Antibody Fv design against a FeoA-like domain

The target was a ferrous iron transporter FeoA-like domain-containing protein from Bacillota, possibly represented here by a single domain.

Target sequence: MKTLKEAKVKETVIVTAVHGSGAIKRRVMDMGITKGVQIYVRKVAPLGDPIEITVRNYELSIRKADAEIIQVETA

Starting Fv: VH: QVHLVQSGAEVKKPGASVKVSCKASGYTFTYSLMHWVRQAPGQRLEWMGWINLYEDVTRYSQKFQDRVTITRDTSASTAYMELSSLRSEDTAVYYCALEILIDDHEHIDIWGQGTMVTVSS VL: DIVMTQSPDSLAVSLGERATINCKSSQNLLHKYLGDDYLAWYQQKPGQPPKLLFYWASTRASGVPDRFSGSGSGTDFTLTISSLQAEDVAVYYCHQDLTLRPTFGGGTKVEIK

Predicted starting complex, target first:
Amino acid sequence: MKTLKEAKVKETVIVTAVHGSGAIKRRVMDMGITKGVQIYVRKVAPLGDPIEITVRNYELSIRKADAEIIQVETA
Amino acid sequence: QVHLVQSGAEVKKPGASVKVSCKASGYTFTYSLMHWVRQAPGQRLEWMGWINLYEDVTRYSQKFQDRVTITRDTSASTAYMELSSLRSEDTAVYYCALEILIDDHEHIDIWGQGTMVTVSS
Amino acid sequence: DIVMTQSPDSLAVSLGERATINCKSSQNLLHKYLGDDYLAWYQQKPGQPPKLLFYWASTRASGVPDRFSGSGSGTDFTLTISSLQAEDVAVYYCHQDLTLRPTFGGGTKVEIK
Repeated sequence: MKTLKEAKVKETVIVTAVHGSGAIKRRVMDMGITKGVQIYVRKVAPLGDPIEITVRNYELSIRKADAEIIQVETA
Repeated sequence: QVHLVQSGAEVKKPGASVKVSCKASGYTFTYSLMHWVRQAPGQRLEWMGWINLYEDVTRYSQKFQDRVTITRDTSASTAYMELSSLRSEDTAVYYCALEILIDDHEHIDIWGQGTMVTVSS
Repeated sequence: DIVMTQSPDSLAVSLGERATINCKSSQNLLHKYLGDDYLAWYQQKPGQPPKLLFYWASTRASGVPDRFSGSGSGTDFTLTISSLQAEDVAVYYCHQDLTLRPTFGGGTKVEIK
């Protein structure tokens, strides 16, 4: 099982599930990250946190802890 | 209340294409996947693919990926499934079905009435 | 793809008696982090679209009578009708939604003996 945390720079993935409890899951979903959404990993900061992604046409920074709850597969 | 209304029955010849529509009413600004599922007479339900209604991301069954195209028209609240190179074994009822992605309830819950497509010489 | 295998293919049960439908998946459907099995049950009556009965193996959908129950985890799942009614004559399908390519079981036709 692969999460967004394990996605590589310049990889395009599709969300298969969003894990976690209510507040964390709600935060991820409020960013537009739900099942069936395409994510492009633009870059990762030197310590692996945060991860810079493109969701649809928006650029977002996402924390490693949030990326761990986003299950993905290669597009 | 969300309702899915599909286009009417179709009769096609082998080699033709069919495009079935699915109009959602009572549906606004929700993250969702529109699935297409078919059922040949007396046979099992068979998943064909889905489209993300919030953006144009699709996934297709390996069986159908060379012949199926699923699209949406957001302004008309309508999804479409087009199946090309029809064969007699494509005779089936075609359903659209909505998976609303709210909270932890990520499952197919709302089904259209079905569209009968008959492929005959 | 995850293969879903139902048994039996058909089942004849007297009114008021118990009907038991089994479903097996080729892969574990239990999500380790969420603790939910990504397994649903659908009922399809003649001439009608499918109707959701259960999701996450045992969570009842709205409006589903108490005589229906869903159980099991991992790879083995069961739908039980404790006291069969005439309106329960239908084909029942299990369905996995663990992956982006969901799949249905072959169905179990339930009839009155």

The site on the target spanned strand residues (Ile14 to Val18, Gly36 to Gln38, Gln71, Glu73, Thr74), helix residues (Glu6, Lys25, Met29) and loops that included the N-terminus, His19, Thr34, Lys35 and Arg56. All structures and outcomes here came from computer predictions of the interface, and none from experiment.

Binder residues are marked VH or VL and numbered sequentially along each chain; residues without a chain label belong to the target. Each round was compared with the reference, the best design up to that point. The first reference was the starting Fv, which could not be placed reliably on the target.

Round 1. VH Trp50Asn with VH Glu99Asp was a probable impairment. The substitutions removed a large aromatic ring from CDR-H2 and shortened an acidic side chain in CDR-H3. Neither the variant nor the reference had a dependable pose, so contacts could not explain the difference. The starting Fv remained the reference.

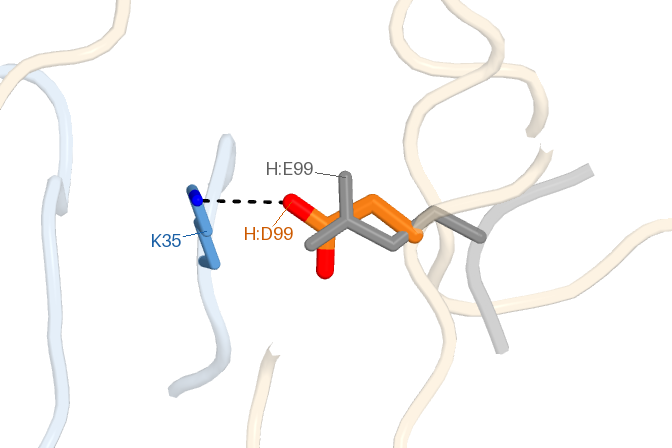
VH Glu99Asp near Lys35, with the old side chain gray, the new one orange and target residues blue, as in all close-ups. The close-ups each come from a single predicted structure, whose polar contacts are dashed; the text counts only contacts that most of the models share.

Round 2. The binder bearing VH Glu106Phe was predicted to outperform the reference. A defined pose emerged, with the new CDR-H3 ring resting against Met29 and Thr34. The methionine side chain and threonine methyl offered a nonpolar surface, which probably suited phenylalanine better than a carboxylate that is costly to strip of water. This variant became the reference.

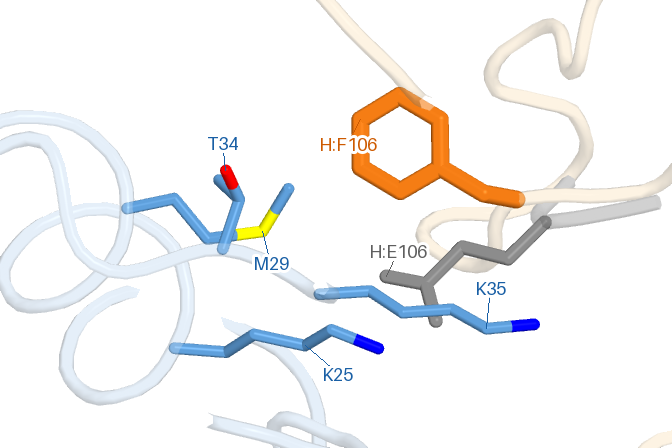
VH Glu106Phe with Lys25, Met29, Thr34 and Lys35.

Round 3. For VH Tyr54Glu with VL Leu100His, predicted binding was sharply down. In the reference, VH Tyr54 of CDR-H2 lay against Arg56, and VL Leu100 of CDR-L3 covered Ile14, Thr16 and Glu73. The variant had no reliable pose. Losing the ring beside the arginine, putting polar histidine on a partly hydrophobic patch, or both could have been responsible. The pair was dropped.

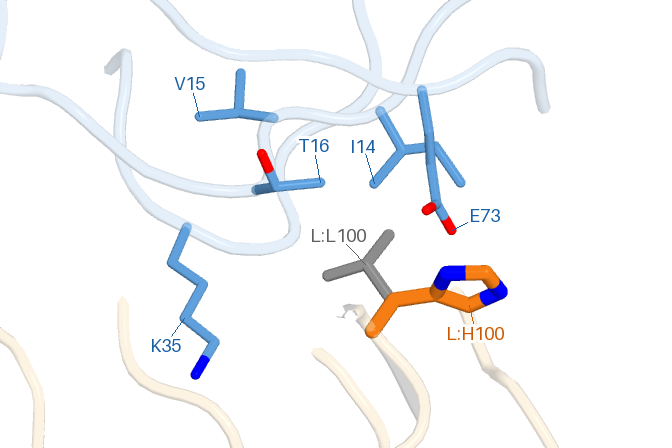
VL Leu100His, overlaid on the reference pose, with Ile14, Val15, Thr16, Lys35 and Glu73.

Round 4. The variant with VH Glu99Asp and VL Thr99Arg was predicted to bind more tightly than the reference. In CDR-L3, the arginine packed against Glu73, whereas the threonine had made no lasting contact. The shorter VH Asp99 gave up a salt bridge and only grazed Lys35. VH Val57 gained contact with Gln38, and VH Arg59 lost its salt bridge to Glu73. Positive charge near Glu73 may have helped, but neither substitution was tested alone. Both were carried forward.

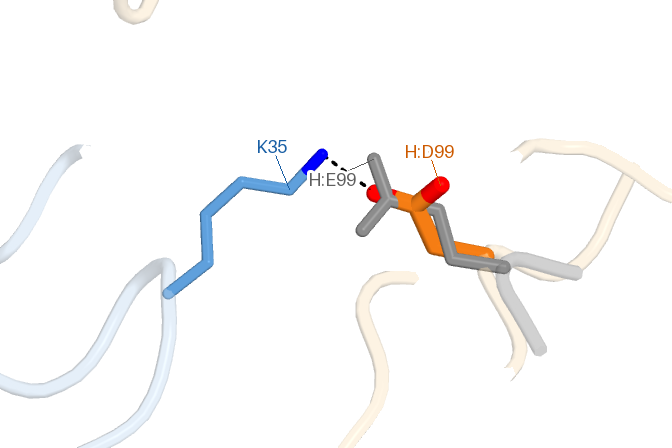
VH Glu99Asp with Lys35.

Round 5. VH Asp99Glu with VH Phe106Lys was a probable setback. Glutamate restored the salt bridge to Lys35, but VH Lys106 made no stable contact where the ring had met Thr34, and VH Leu101 came away from Met29. The lost packing seemed to outweigh the recovered charge pair. The reference was unchanged.

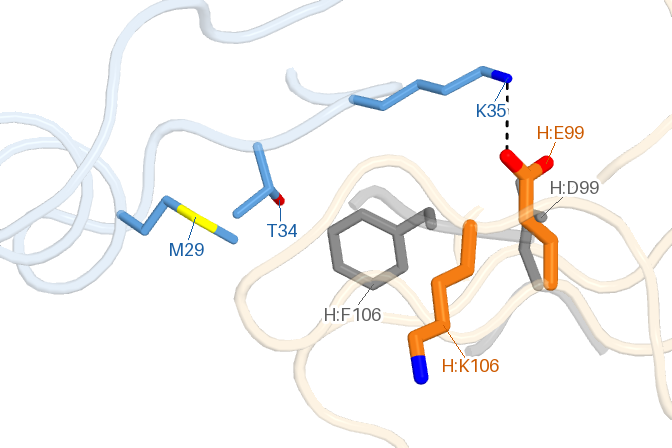
VH Phe106Lys and VH Asp99Glu with Met29, Thr34 and Lys35.

Round 6. The binder bearing VH Asn52Trp and VL Tyr38His fell far below the reference in the prediction. VH Asn52 of CDR-H2 had hydrogen-bonded to the Gly36 backbone, while VL Tyr38 of CDR-L1 had only brushed Ala17. The variant could not be placed with confidence. Bulky tryptophan at a close backbone contact was the likelier cause, though the histidine could have contributed. Neither was kept.

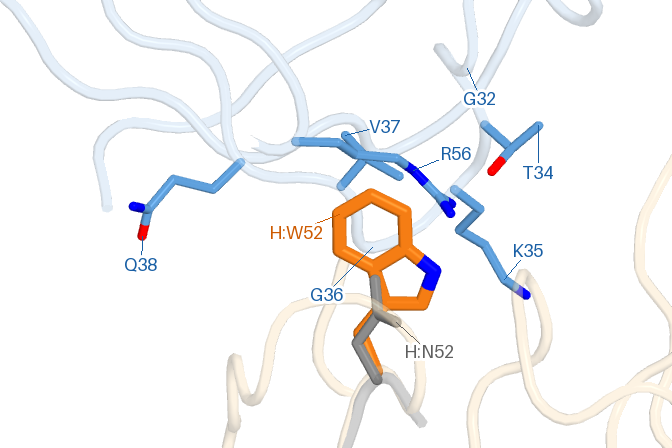
VH Asn52Trp, overlaid on the reference pose, with Gly32, Thr34 to Gln38 and Arg56.

Round 7. With VH Leu33Phe, computed binding was steeply down. This CDR-H1 leucine had sat against Lys35 and Gly36, and the pose became uncertain without it. Glycine lets a neighbor come right up to the backbone, so there may have been little room for a larger, rigid ring. Leucine stayed.

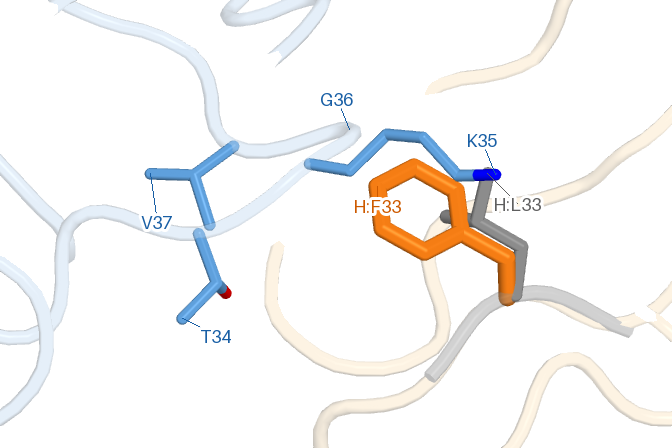
VH Leu33Phe, overlaid on the reference pose, with Thr34, Lys35, Gly36 and Val37.

Round 8. The variant with VH Asp104Ile and VH Phe106Glu was expected to bind much less tightly than the reference. In CDR-H3, VH Asp104 had packed against Lys25 and hydrogen-bonded to it through its own backbone, while VH Phe106 had contacted Thr34. No dependable pose remained. Undoing round 2 may have been enough, so the effect of removing the acid beside Lys25 was unresolved. Both were discarded.

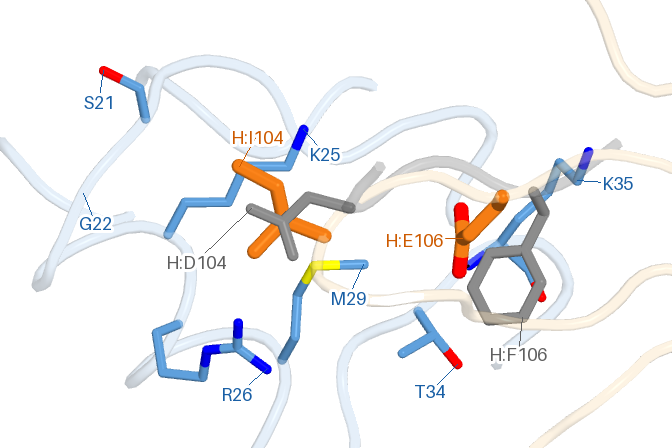
VH Asp104Ile and VH Phe106Glu with Ser21, Gly22, Lys25, Arg26, Met29, Thr34 and Lys35.

Round 9. VH Leu33Lys with VH Tyr54Arg was a probable severe impairment. The leucine had packed against Lys35 and Gly36, and the tyrosine against Arg56; the variant had no well-defined placement. Each substitution put a positive charge where it would have faced another, making repulsion a plausible addition to the lost packing. The reference stood.

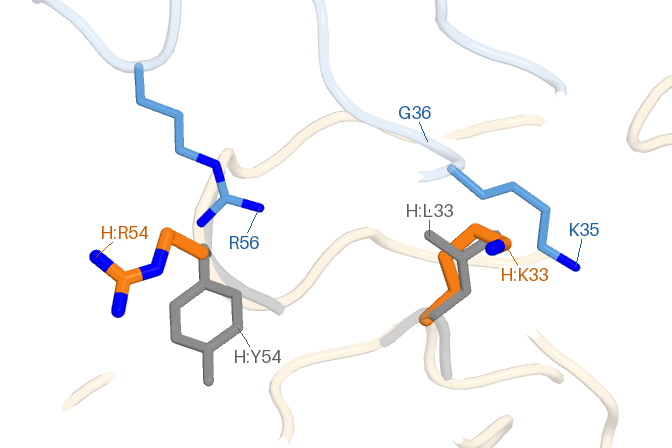
VH Tyr54Arg and VH Leu33Lys, overlaid on the reference pose, with Lys35, Gly36 and Arg56.

Round 10. The binder bearing VH Glu55Asp and VH Val57Gln was predicted to underperform the reference by a wide margin. Both CDR-H2 residues had engaged Gln38, the glutamate by a hydrogen bond to its backbone and the valine by packing. The variant lacked a reliable pose. Aspartate may have been too short for that bond, or glutamine too long for the valine's space. Neither was retained.

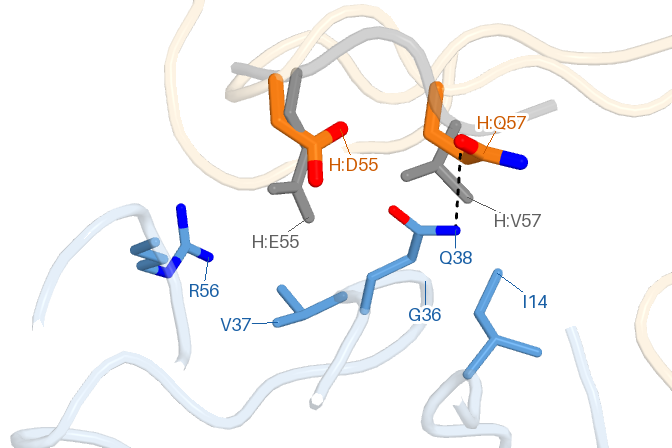
VH Val57Gln and VH Glu55Asp with Ile14, Gly36, Val37, Gln38 and Arg56.

Round 11. For VH Glu55Leu, the prediction was a large drop in binding. Leucine has no polar side-chain atoms to continue the hydrogen bond to the Gln38 backbone, and the pose was no longer defined. This single substitution suggested that the position needed the glutamate's polar tip as well as its bulk. Glutamate stayed.

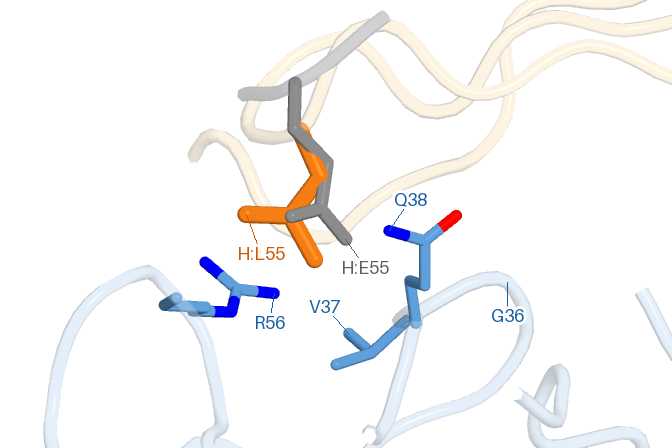
VH Glu55Leu, overlaid on the reference pose, with Gly36, Val37, Gln38 and Arg56.

Round 12. The VL Leu34Asp variant formed a tighter predicted complex than the reference. In CDR-L1, leucine had only packed against His19; aspartate kept that contact and added a hydrogen bond, a natural pairing for a carboxylate and an imidazole. VL Tyr38 also gained packing and a hydrogen bond with His19, and the VL Leu100 backbone bonded to Glu73, while VL His31 lost its bond to Gln71. The richer polar network probably accounted for the gain, and the variant became the reference.

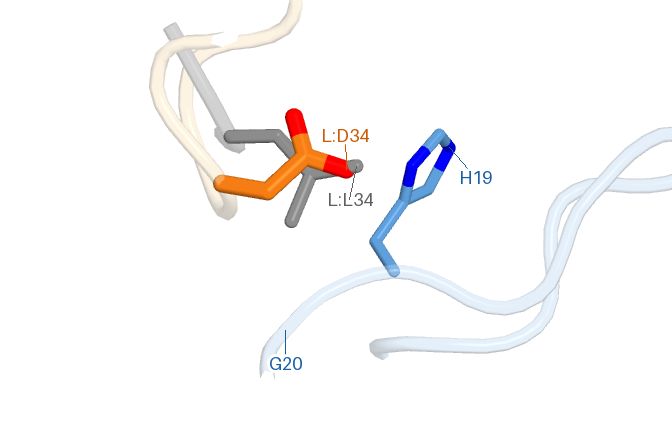
VL Leu34Asp with His19 and Gly20.

Round 13. VH Glu55Arg with VL Leu100Val was a probable major setback. The glutamate had bonded to the Gln38 backbone, and the leucine had covered Ile14, Thr16 and Glu73 while bonding to Glu73 through its backbone. The variant had no trustworthy pose. Arginine reversed the charge near Arg56 and valine shortened the hydrophobic reach, but their effects could not be separated. Both were dropped.

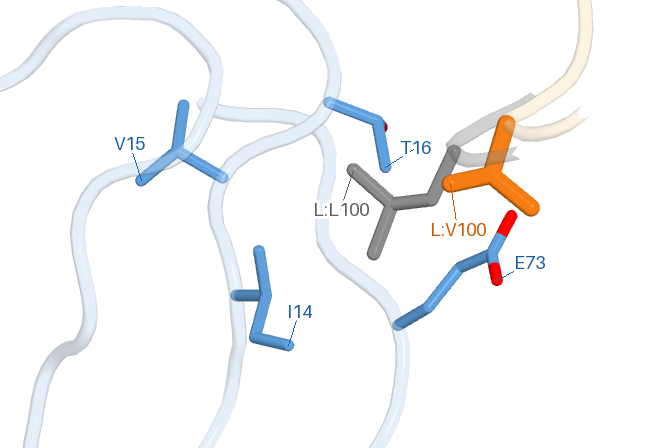
VL Leu100Val with Ile14, Val15, Thr16 and Glu73.

Round 14. The binder bearing VH Leu33Gln was predicted to fare far worse than the reference. Leucine had packed against Lys35, and with glutamine the placement became uncertain. Together with the phenylalanine and lysine variants, this suggested that the position needed both nonpolar character and a modest size. Leucine was retained.

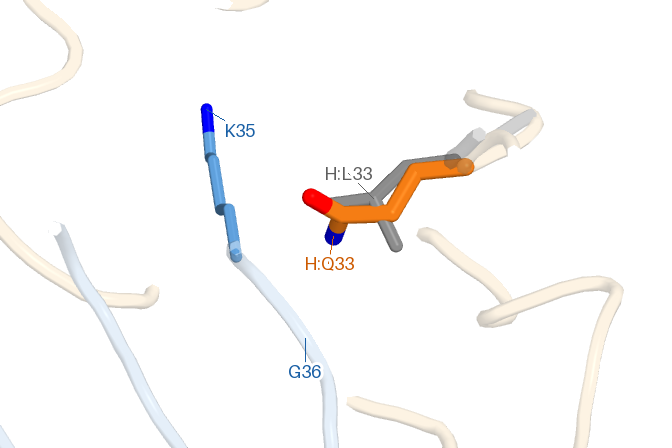
VH Leu33Gln with Lys35 and Gly36.

Round 15. With VL His31Arg, modelled binding was down. This CDR-L1 position still packed against His19 but exchanged its hydrogen bond there for one to Gln71. VH Tyr31 gained contact with Gly32, and VH Phe106 with Met29. However, VL Tyr38 stopped packing on His19, and backbone hydrogen bonds were lost between VH Arg59 and Thr74 and between VL Leu98 and Gln71. The long side chain may have shifted the fit, though these mixed changes gave no clear cause. The reference was kept.

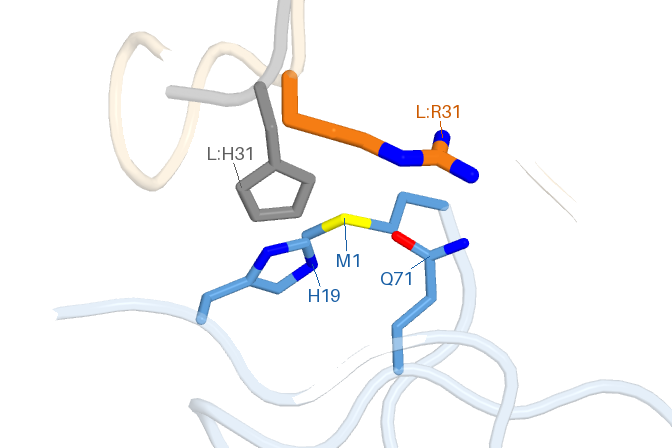
VL His31Arg with Met1, His19 and Gln71.

Round 16. The variant with VL His31Asn and VL Lys32Ser was expected to bind more tightly than the reference. VL position 31 left His19 to pack against Met1 and hydrogen-bond to Gln71, while neither residue at VL position 32 made steady contact. VL Tyr33 gained packing on Thr3 and Gln71, VL Tyr38 lost its His19 contacts, and VL Leu98 lost its backbone bond to Gln71. Since arginine had also bonded to Gln71, that bond alone did not explain the gain; the smaller side chains may have let CDR-L1 settle differently. Both were carried forward.

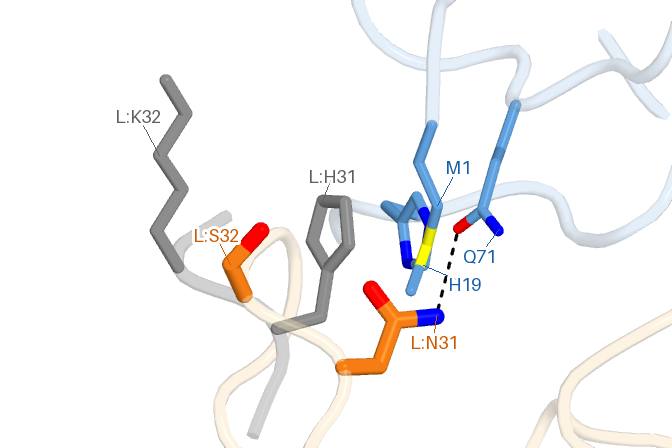
VL His31Asn and VL Lys32Ser with Met1, His19 and Gln71.

Round 17. VH Asn52Leu was a probable impairment. Leucine packed against Val37 but gave up the hydrogen bond to the Gly36 backbone, and VH Glu55 also lost its bond to the Gln38 backbone. The two side chains are similar in shape, so the missing amide was the likely cause. Asparagine stayed.

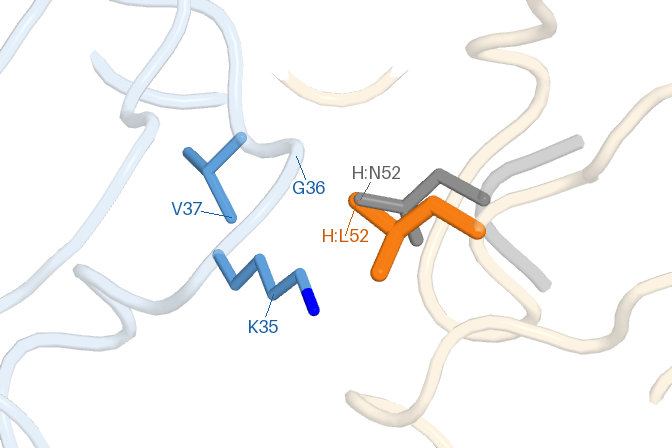
VH Asn52Leu with Lys35, Gly36 and Val37.

Round 18. The binder bearing VH Val57Thr and VL Pro102Thr was predicted to outperform the reference. In CDR-H2, threonine kept valine's branched shape but packed against Ile14 instead of Gln38. VL position 102, in CDR-L3, made no stable contact before or after. VH Glu55 gained packing on Val37 and a salt bridge to Arg56, and the VL Leu100 backbone bonded to Glu73 again, while VH Leu101 and VH Asp104 lost packing on Met29 and Lys25, respectively. Either substitution could have prompted this adjustment, and both were kept.

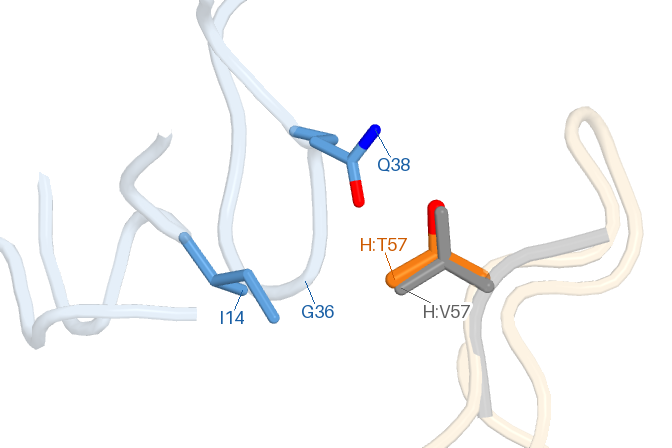
VH Val57Thr with Ile14, Gly36 and Gln38.

The round 18 design was the best overall, with a confidently modelled interface and far better predicted binding than the starting Fv. It carried VH Val57Thr, Glu99Asp and Glu106Phe, and VL His31Asn, Lys32Ser, Leu34Asp, Thr99Arg and Pro102Thr.

Final Fv: VH: QVHLVQSGAEVKKPGASVKVSCKASGYTFTYSLMHWVRQAPGQRLEWMGWINLYEDTTRYSQKFQDRVTITRDTSASTAYMELSSLRSEDTAVYYCALDILIDDHFHIDIWGQGTMVTVSS VL: DIVMTQSPDSLAVSLGERATINCKSSQNLLNSYDGDDYLAWYQQKPGQPPKLLFYWASTRASGVPDRFSGSGSGTDFTLTISSLQAEDVAVYYCHQDLRLRTTFGGGTKVEIK

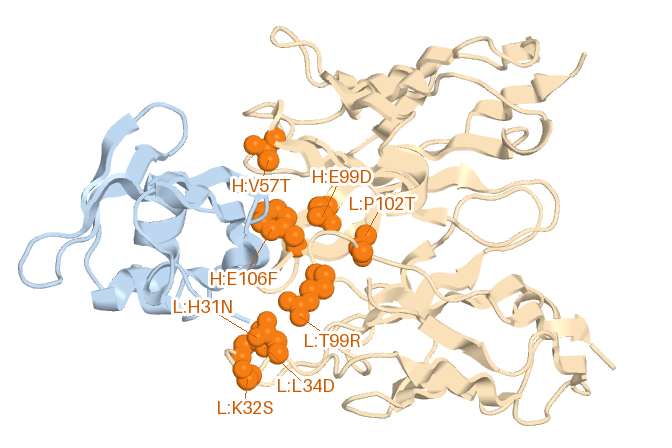
The whole final complex, with the target pale blue, the binder pale orange and side chains that differ from the start as orange spheres.

Against this target, the predictions favored a close fit to the stretch from Thr34 to Gln38. That meant a medium-sized aliphatic side chain at VH Leu33, an aromatic ring at VH Phe106, and polar groups able to reach the target's backbone at VH Asn52 and VH Glu55. In the final model, VH Phe106 lay against Lys35, VH Trp50 against Gly36, and VH Tyr31 and VH Tyr54 against Arg56. Acids met the basic residues: VH Asp99 and VL Asp97 paired with Lys35, and VH Glu55 with Arg56.

On the rest of the site, the favored design covered Ile14 with VL Leu100 and VH Thr57, paired Glu73 with VH Arg59, and placed an acid, VL Asp34, beside His19. VL Asn31 bonded to Gln71, and VL Tyr33 lay across Met1, Thr3, His19 and Gln71. Support was most direct for VH positions 33, 52, 55 and 106 and VL positions 31 and 34, where single substitutions were tested.

The predictions disfavored aromatic or polar replacements for VH Leu33, leucine in place of the backbone-bonding VH Asn52 or VH Glu55, charge at VH position 106, and arginine at VL position 31. From paired substitutions only, they also argued against new positive charge facing Lys35 or Arg56 and against a shorter or more polar residue at VL Leu100.